Engineer: The target is a JAB domain-containing protein from Candidatus Bathyarchaeota: MISDLDKVILIERAVIESVLSYAQMLHPREAILLLKGKVDKQRILVNDTWIPPLATHGNTFSTFPLHMLPMDFSIIGVAHSHPSGALRPSVTDLNKFYGRVMVIVAYPYRSEKNIAIFDREGNRLKYEIV

The starting binder is an antibody Fv: VH: QVQLQESGPGLVKPSETLSLTCTVSGFTVSGNGWHWVRQAPGKGLEWLGVIIGPGLKIYNTPFTSRLTISVDTSKNQFSLKLSSVTAADTAVYYCARVKQPSFDHWGQGTLVTVSS VL: EIVLTQSPDFQSVTPKEKVTITCRASQSVRKYLHWYQQKPDQSPKLLIKHASTLMSGIPSRFSGSGSGTDFTLTINSLEAEDAATYYCQQSDSFPLTFGQGTKLEIK

A model of the two together, with the target as the first chain:
């Protein structure tokens, strides 16, 4: 498995709505969500979100302790919000890459146009909403 | 222009389930975070929990086993159920919206009395 | 859970006086501290968000300051209509919590 760039990425509508709603509620505080799903040879499916226990204490993404997450292979990525509106990862964001995908949701958090997905190298990935 | 209105029974017997509905107008319930807050007579405000989007929920710790918050998008409502109530659950119950994480819109509140 | 402690619990005040209410958080809430006014038989009303941002329609005699753990609500020249209970609330961490309230009465 050399790259996830060749896989079809599917995101359930409920995940999109959860990411947007949570970011909007917390703005300008950064939102952090764990993304759950399944990976096979052809697909990455994101079908659930989970509020990490450690994210309830006022962390920013840069201070979030990814190393304290439980060993759970159904956690396939992390979503975090950009109050600035920037729809691309910083170098600091990429250094904290976790799992298979990084999801960024950017102010004003209105629709999937404010959501982008990235691989470990910061390449933007195509995805379909199901 | 956003308005919130609580509705439900004002009297609930001990050990039964308190059930309230908040009707939202001027905004859709399918977004944002929708909260329940209560205030016992002569006491302060107590946050109960939130429903966010289609299914994310956070409940205040004392209520995790008794509280259910749900949303009905077809009626533009969200609701509260609190099971196994006692006299200590007598309070005014408010529904509220949080934005820019402050409570910027509140319902008028509804008193629920728990009594035999 | 973050505990917010207000001071004083109660104050009887002469009109035109300056009133100061404090809110102390058990740990830093950064600027995510908000102030509400509640009059009898009414729902709470947001006065100030993010420690110091006055909400539209709130009289300029109200102001807020602070960050971290120590916050202050000031009413510069008290009006009779300001008799109410005042609450601080933090949104830095879940669960969301309120101070115990400060009741202001007119002498």
């Amino acid at each position: 498995m050399i790259s996830d760039l060749d896989k079809v990425i599917l995101i359930e509508r409920a995940v999109i709505e959860s990411v947007l709603s949570y970011a909007q509620m917390l703005h300008p505080r950064e939102a952090i969500l764990l993304l759950k799903g399944k990976v096979d040879k052809q697909r990455i499916l994101v079908n659930d979100t989970w509020i990490p226990p450690l994210a309830t204490h006022g962390n920013t993404f840069s201070t979030f302790p990814l190393h304290m997450l439980p060993m759970d292979f159904s956690i396939i990525g992390v979503a975090h919000s950009h109050p600035s509106g920037a729809l691309r990862p910083s170098v600091t964001d990429l250094n904290k890459f976790y799992g298979r995908v990084m999801v960024i949701v950017a102010y004003p958090y209105r629709s999937e146009k404010n959501i982008a997905i990235f691989d470990r190298e910061g390449n933007r990935l195509k995805y379909e909403i199901v | 222009q956003v308005q919130l209105q609580e509705s439900g029974p004002g009297l609930v017997k001990p050990s039964e389930t308190l059930s309230l509905t908040c009707t939202v107008s001027g905004f859709t319930v399918s977004g944002n975070g929708w909260h329940w807050v209560r205030q016992a007579p002569g006491k302060g405000l107590e946050w109960l929990g939130v429903i966010i989007g289609p299914g994310l929920k956070i409940y205040n710790t004392p209520f995790t086993s008794r509280l259910t918050i749900s949303v009905d998008t077809s009626k533009n409502q969200f609701s509260l159920k609190l099971s196994s109530v006692t006299a200590a659950d007598t309070a005014v119950y408010y529904c509220a919206r949080v934005k820019q994480p402050s409570f910027d819109h509140w319902g008028q509140g509804t008193l629920v009395t728990v009594s035999s | 859970e973050i505990v917010l402690t207000q001071s004083p619990d109660f104050q009887s005040v002469t009109p035109k006086e300056k009133v100061t209410i404090t809110c102390r958080a058990s740990q830093s809430v950064r600027k995510y501290l908000h102030w509400y006014q509640q009059k009898p038989d009414q729902s709470p009303k947001l006065l100030i968000k993010h420690a110091s941002t006055l909400m539209s329609g709130i009289p300029s005699r109200f102001s807020g300051s602070g960050s971290g753990t120590d916050f202050t609500l000031t009413i510069n020249s008290l009006e009779a209509e300001d008799a109410a209970t005042y609450y601080c609330q933090q949104s830095d961490s879940f669960p969301l919590t309120f101070g115990q309230g400060t009741k202001l009465e007119i002498k």

How does it sit?

Analyst: These structures and outcomes are computed, not measured, and may be mistaken. Numbering is sequential along each chain, and residues without a chain label are the target's.

Heavy-chain Ile52, Pro54 and Leu56, in CDR-H2, lie along the helix carrying Ser18, Tyr22 and Met25, while CDR-H3 meets Met25 and Leu26. The light chain covers the loop at Pro28 and Arg29, plus Thr56 to Gly58.

Engineer: Light-chain Arg30 hydrogen-bonds to the Gly58 backbone, light-chain Tyr32 rests against Pro28 and Arg29, and light-chain Ser93 touches His57. Would ordering light-chain Arg30Leu, Tyr32Gln and Ser93Glu together give me a better binder?

Analyst: No, a far worse one is predicted. No reliable pose emerges, so contacts cannot explain the drop, and no single edit can be blamed.

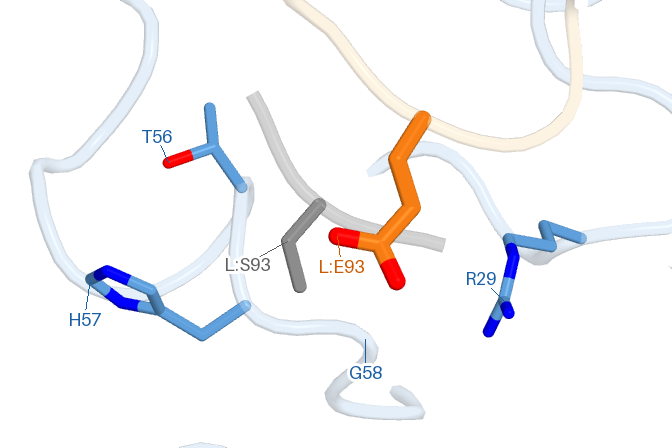
Light-chain Ser93Glu near Arg29, Thr56, His57 and Gly58, with the old side chain gray, the new one orange and target residues blue. Only one of the repeated predictions is pictured each time, with dashes for its possible hydrogen bonds; the discussion ignores those that don't recur across predictions.

Engineer: Would light-chain Tyr32Leu alone, replacing that ring against Pro28 and Arg29, make the binder better?

Analyst: Probably not; it looks worse. Leucine touches Pro28 but not Arg29. Light-chain Asp92 gains a salt bridge to Arg29, and light-chain Arg30 loses its Gly58 bond. A broad aromatic face likely covers this loop better.

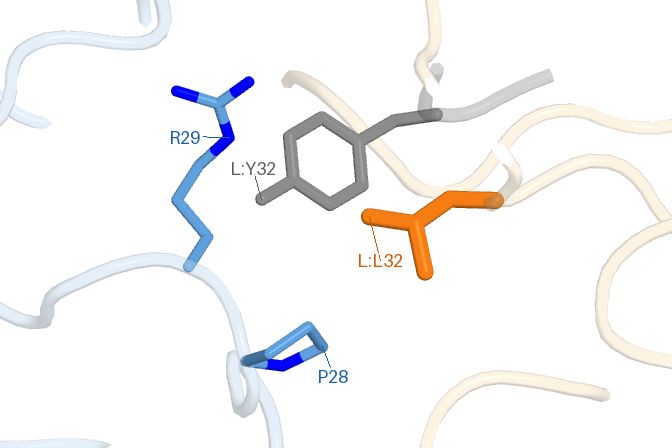
Light-chain Tyr32Leu beside Pro28 and Arg29.

Engineer: Light-chain His50 leans on Pro28, light-chain Ser91 grazes Arg29, and light-chain Asp92 bonds to Arg29 through its backbone. Real talk, are light-chain His50Thr, Ser91Gln and Asp92Thr bad news for binding?

Analyst: Yes, predicted binding suffers badly, and the pose is uncertain. Glutamine might crowd Arg29, but this trial cannot separate the edits.

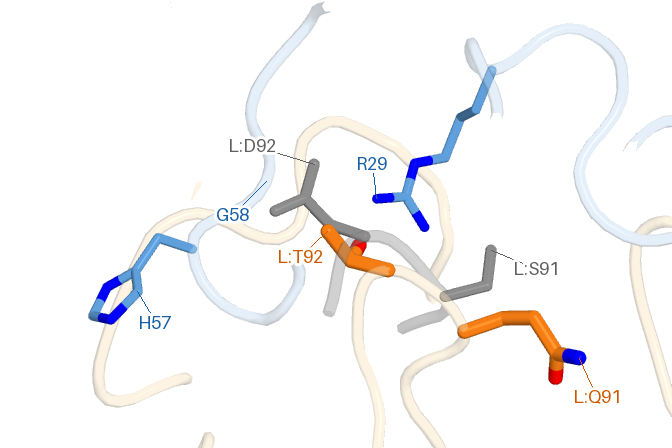
Light-chain Asp92Thr and Ser91Gln near Arg29, His57 and Gly58.

Engineer: Heavy-chain Ile52 nestles against Ser21, Tyr22 and Met25. Would ordering heavy-chain Ile52Gln get me a better binder?

Analyst: No, expect a far worse one. There is no dependable pose to read, but a polar amide probably suits the greasy surface of Tyr22 and Met25 poorly.

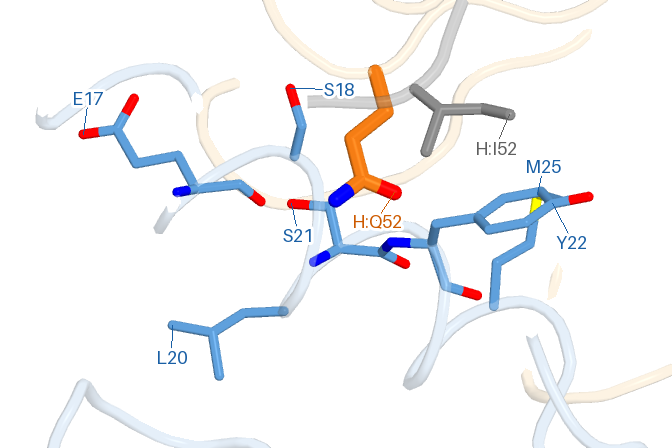
Heavy-chain Ile52Gln, laid onto the earlier design's pose, near Ser21, Tyr22 and Met25.

Engineer: Light-chain Arg30 bonds to Gly58 but sits near Arg29, another positive charge. Would light-chain Arg30Glu make the binder better?

Analyst: Probably not; it looks worse. Glutamate only brushes Gly58. Light-chain Asp92 gains a salt bridge to Arg29, but light-chain Phe94 loses its packing against Thr56. That loss may outweigh any relief from repulsion.

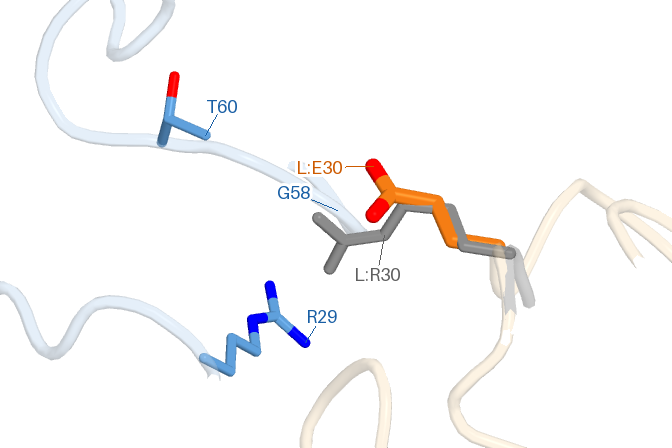
Light-chain Arg30Glu near Arg29, Gly58 and Thr60.

Engineer: Heavy-chain Pro101, in CDR-H3, rests on Leu26. Is heavy-chain Pro101Gln bad news for binding?

Analyst: No, good news: predicted binding rises, making this the best design so far. Glutamine forms a backbone-to-backbone hydrogen bond with Met25, bonds to the Leu26 backbone, and lies against Leu26 and Arg29. Proline lacks a backbone NH, so replacing it plausibly supplies a donor for the helix's end.

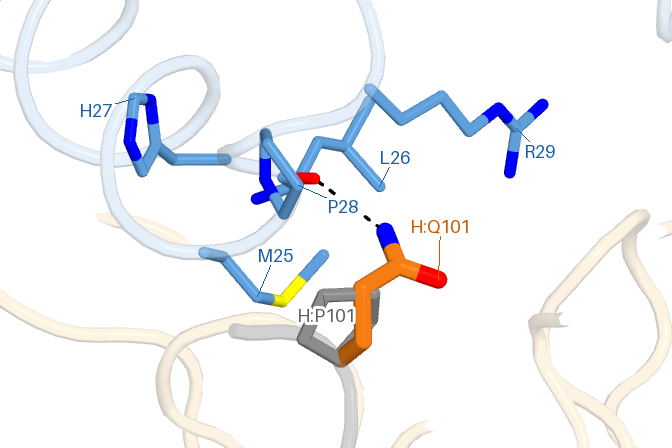
Heavy-chain Pro101Gln beside the stretch from Met25 to Arg29.

Engineer: With that edit kept, light-chain Asp92 still bonds to Arg29 through its backbone. Would ordering light-chain Asp92Ser improve on what I have?

Analyst: No, the prediction is an equivalent binder. Serine keeps that bond, which likely matters more than the contacts lost elsewhere with Tyr22 and His57. Aspartate stays.

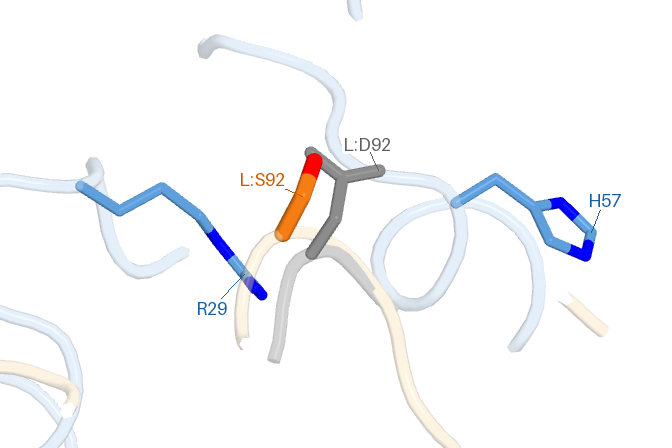
Light-chain Asp92Ser near Arg29 and His57.

Engineer: Heavy-chain Gly55, in CDR-H2, hardly reaches Ser18. Would heavy-chain Gly55Arg make the binder better?

Analyst: Probably, yes, and it joins the best design so far. Arginine forms a salt bridge with Glu12, lies across Ala14 and Val15, and bonds to the Asn47 backbone, while its own backbone bonds to Ser18. The gain likely comes from a long, positive side chain reaching an unused acidic partner.

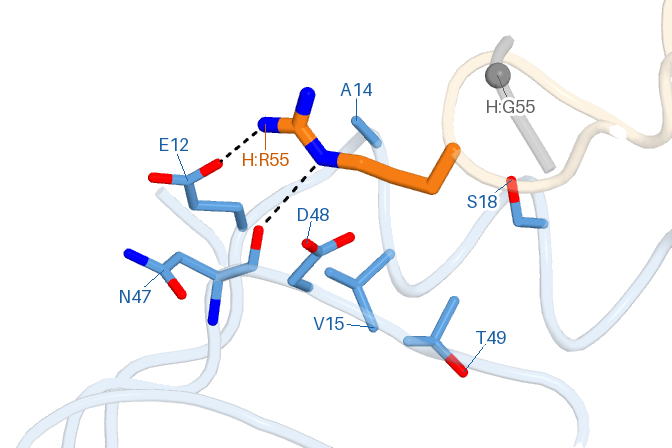
Heavy-chain Gly55Arg among Glu12, Ala14, Val15, Ser18 and Asn47.

Engineer: In CDR-H1, heavy-chain Gly31 bonds to Ser21 through its backbone and heavy-chain Gly33 skims Met25. Light-chain Tyr32 now rests on Arg29. Are heavy-chain Gly31Leu and Gly33Ala with light-chain Tyr32Trp bad news?

Analyst: No, good news: modelled binding rises, and all three carry forward. Leucine meets Glu17, alanine sits against Met25, and tryptophan spans Pro28 and Arg29. Heavy-chain Asn32 takes up a bond to Ser21 and loses those to Gln24. Fuller packing probably helps, though no edit earns individual credit.

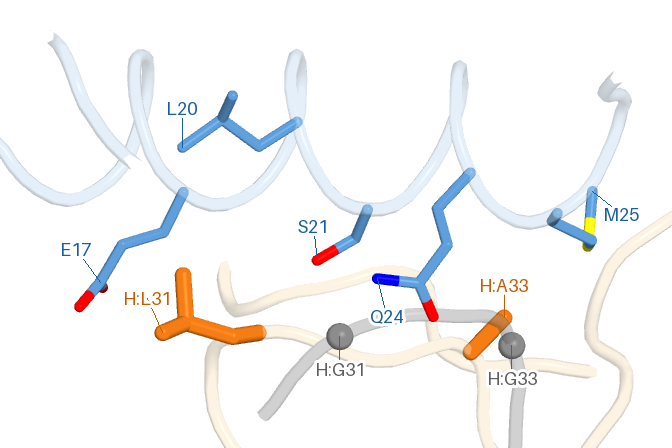
Heavy-chain Gly31Leu and Gly33Ala near Glu17, Ser21, Gln24 and Met25.

Engineer: Light-chain His50 touches Pro28. Would ordering light-chain His50Val give me a better binder than I have now?

Analyst: No, an equivalent one is expected. Valine makes no lasting target contact, and heavy-chain Gln101 loses its packing against Leu26 and Arg29, suggesting these contacts contribute little. Histidine stays.

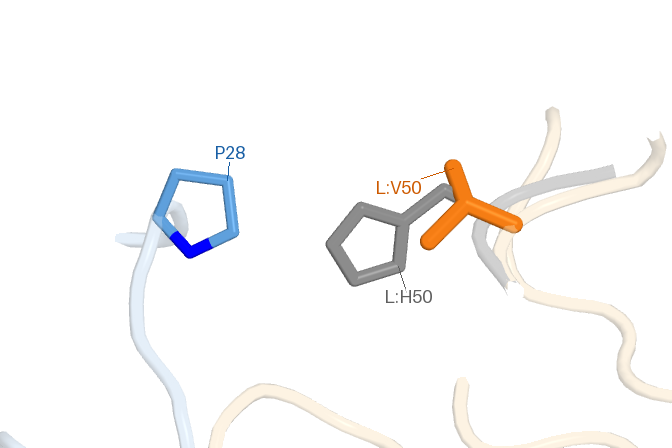
Light-chain His50Val near Pro28.

Engineer: Would light-chain Asp92Asn, where the backbone bonds to Arg29, make the binder better?

Analyst: Probably not; it looks unchanged, so the edit is dropped. The bond persists, as with serine, so the negative charge seems dispensable.

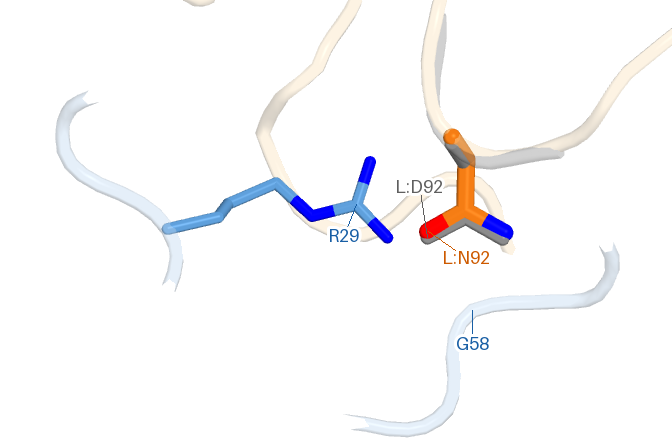
Light-chain Asp92Asn near Arg29 and Gly58.

Engineer: Light-chain Arg30 still bonds to Gly58, close to Arg29. Real talk, is light-chain Arg30Lys bad news?

Analyst: No, the prediction is neutral news, and arginine stays. Lysine keeps the positive charge near Arg29 but loses the Gly58 bond, while light-chain Asp92 gains a salt bridge to Arg29. The Gly58 bond appears minor or replaceable.

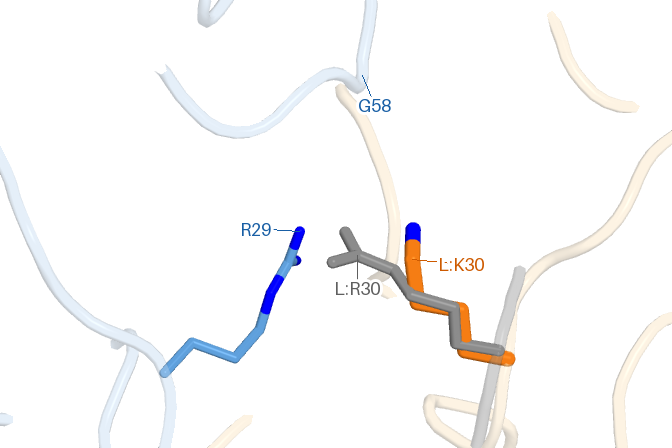
Light-chain Arg30Lys near Arg29 and Gly58.

Engineer: Heavy-chain Asn32 bonds to Ser21 through its backbone, heavy-chain Arg97 has no persistent target contact, and light-chain Ser93 grazes Thr56 to Gly58. Would ordering heavy-chain Asn32Thr and Arg97Lys with light-chain Ser93Thr give me a better binder?

Analyst: No, a worse one is predicted, so none is kept. Heavy-chain Thr32 retains the Ser21 bond and adds one to Gln24, light-chain Thr93 meets His57, and the lysine stays off the target. Other heavy-chain contacts with Ser18, Ser21 and Gln24 disappear. The loops may shift, but the responsible edit is unclear.

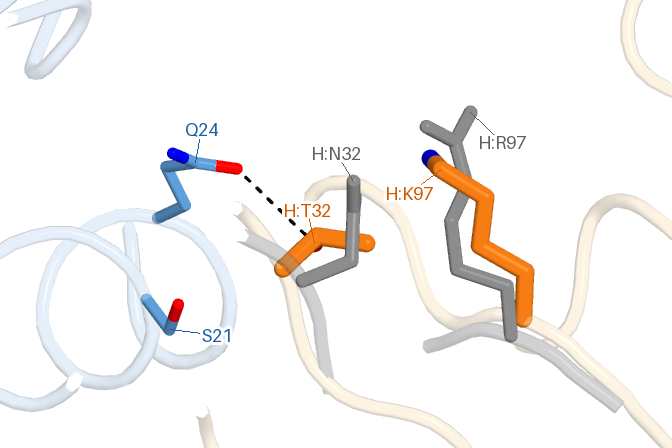
Heavy-chain Asn32Thr and Arg97Lys, shown with Ser21 and Gln24.

Engineer: Heavy-chain Asn32 bonds to Ser21, heavy-chain Gln101 engages Met25, Leu26 and Arg29, and light-chain Arg30 bonds to Gly58. Would heavy-chain Asn32His and Gln101Asp with light-chain Arg30Ser make the binder better?

Analyst: Probably not; it looks unchanged, and the best design so far stands. Histidine keeps the Ser21 bond and touches Gln24, aspartate keeps only the backbone bond with Met25, and serine loses contact. The retained backbone bonds may be what counts, although the edits could offset one another.

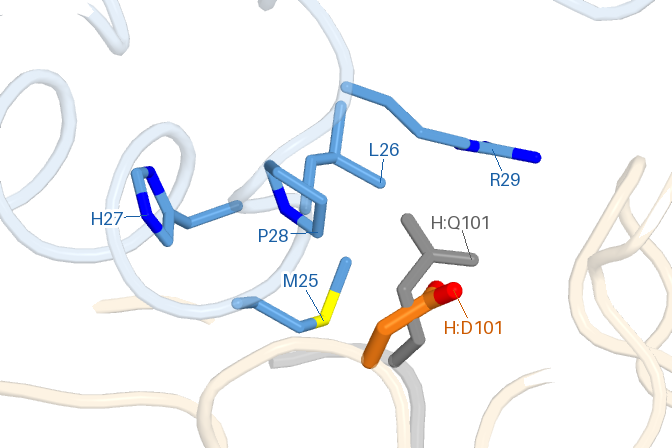
Heavy-chain Gln101Asp beside the stretch from Met25 to Arg29.

Engineer: Which design comes out best overall?

Analyst: The one with heavy-chain Gly31Leu, Gly33Ala, Gly55Arg and Pro101Gln plus light-chain Tyr32Trp. Its interface is confidently modelled, and it is predicted to be far better than the start: VH: QVQLQESGPGLVKPSETLSLTCTVSGFTVSLNAWHWVRQAPGKGLEWLGVIIGPRLKIYNTPFTSRLTISVDTSKNQFSLKLSSVTAADTAVYYCARVKQQSFDHWGQGTLVTVSS VL: EIVLTQSPDFQSVTPKEKVTITCRASQSVRKWLHWYQQKPDQSPKLLIKHASTLMSGIPSRFSGSGSGTDFTLTINSLEAEDAATYYCQQSDSFPLTFGQGTKLEIK

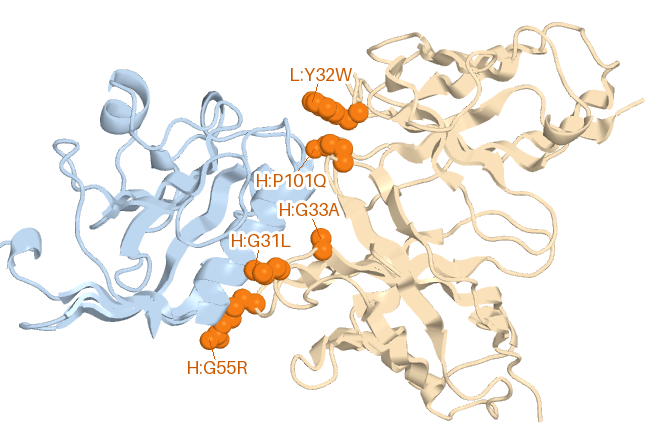
The final complex, with the target pale blue, the binder pale orange and side chains differing from the start as orange spheres.

Engineer: What does this target want from a binder?

Analyst: The predictions favor hydrophobic cover around Tyr22 and Met25, supplied by heavy-chain Ile52 and by the unedited heavy-chain Leu56 and light-chain Phe94. They favor heavy-chain Arg55 reaching Glu12, a backbone donor for Met25 at heavy-chain position 101, and an aromatic ring at light-chain position 32 over Pro28 and Arg29. Heavy-chain Leu31 and Ala33 and light-chain Trp32 are supported only as a group.

Light-chain position 50 tolerates valine, and light-chain position 92 serine or asparagine. The predictions disfavor glutamine at heavy-chain position 52, proline at heavy-chain position 101, leucine at light-chain position 32 and glutamate at light-chain position 30, however inviting the nearby Arg29 looks.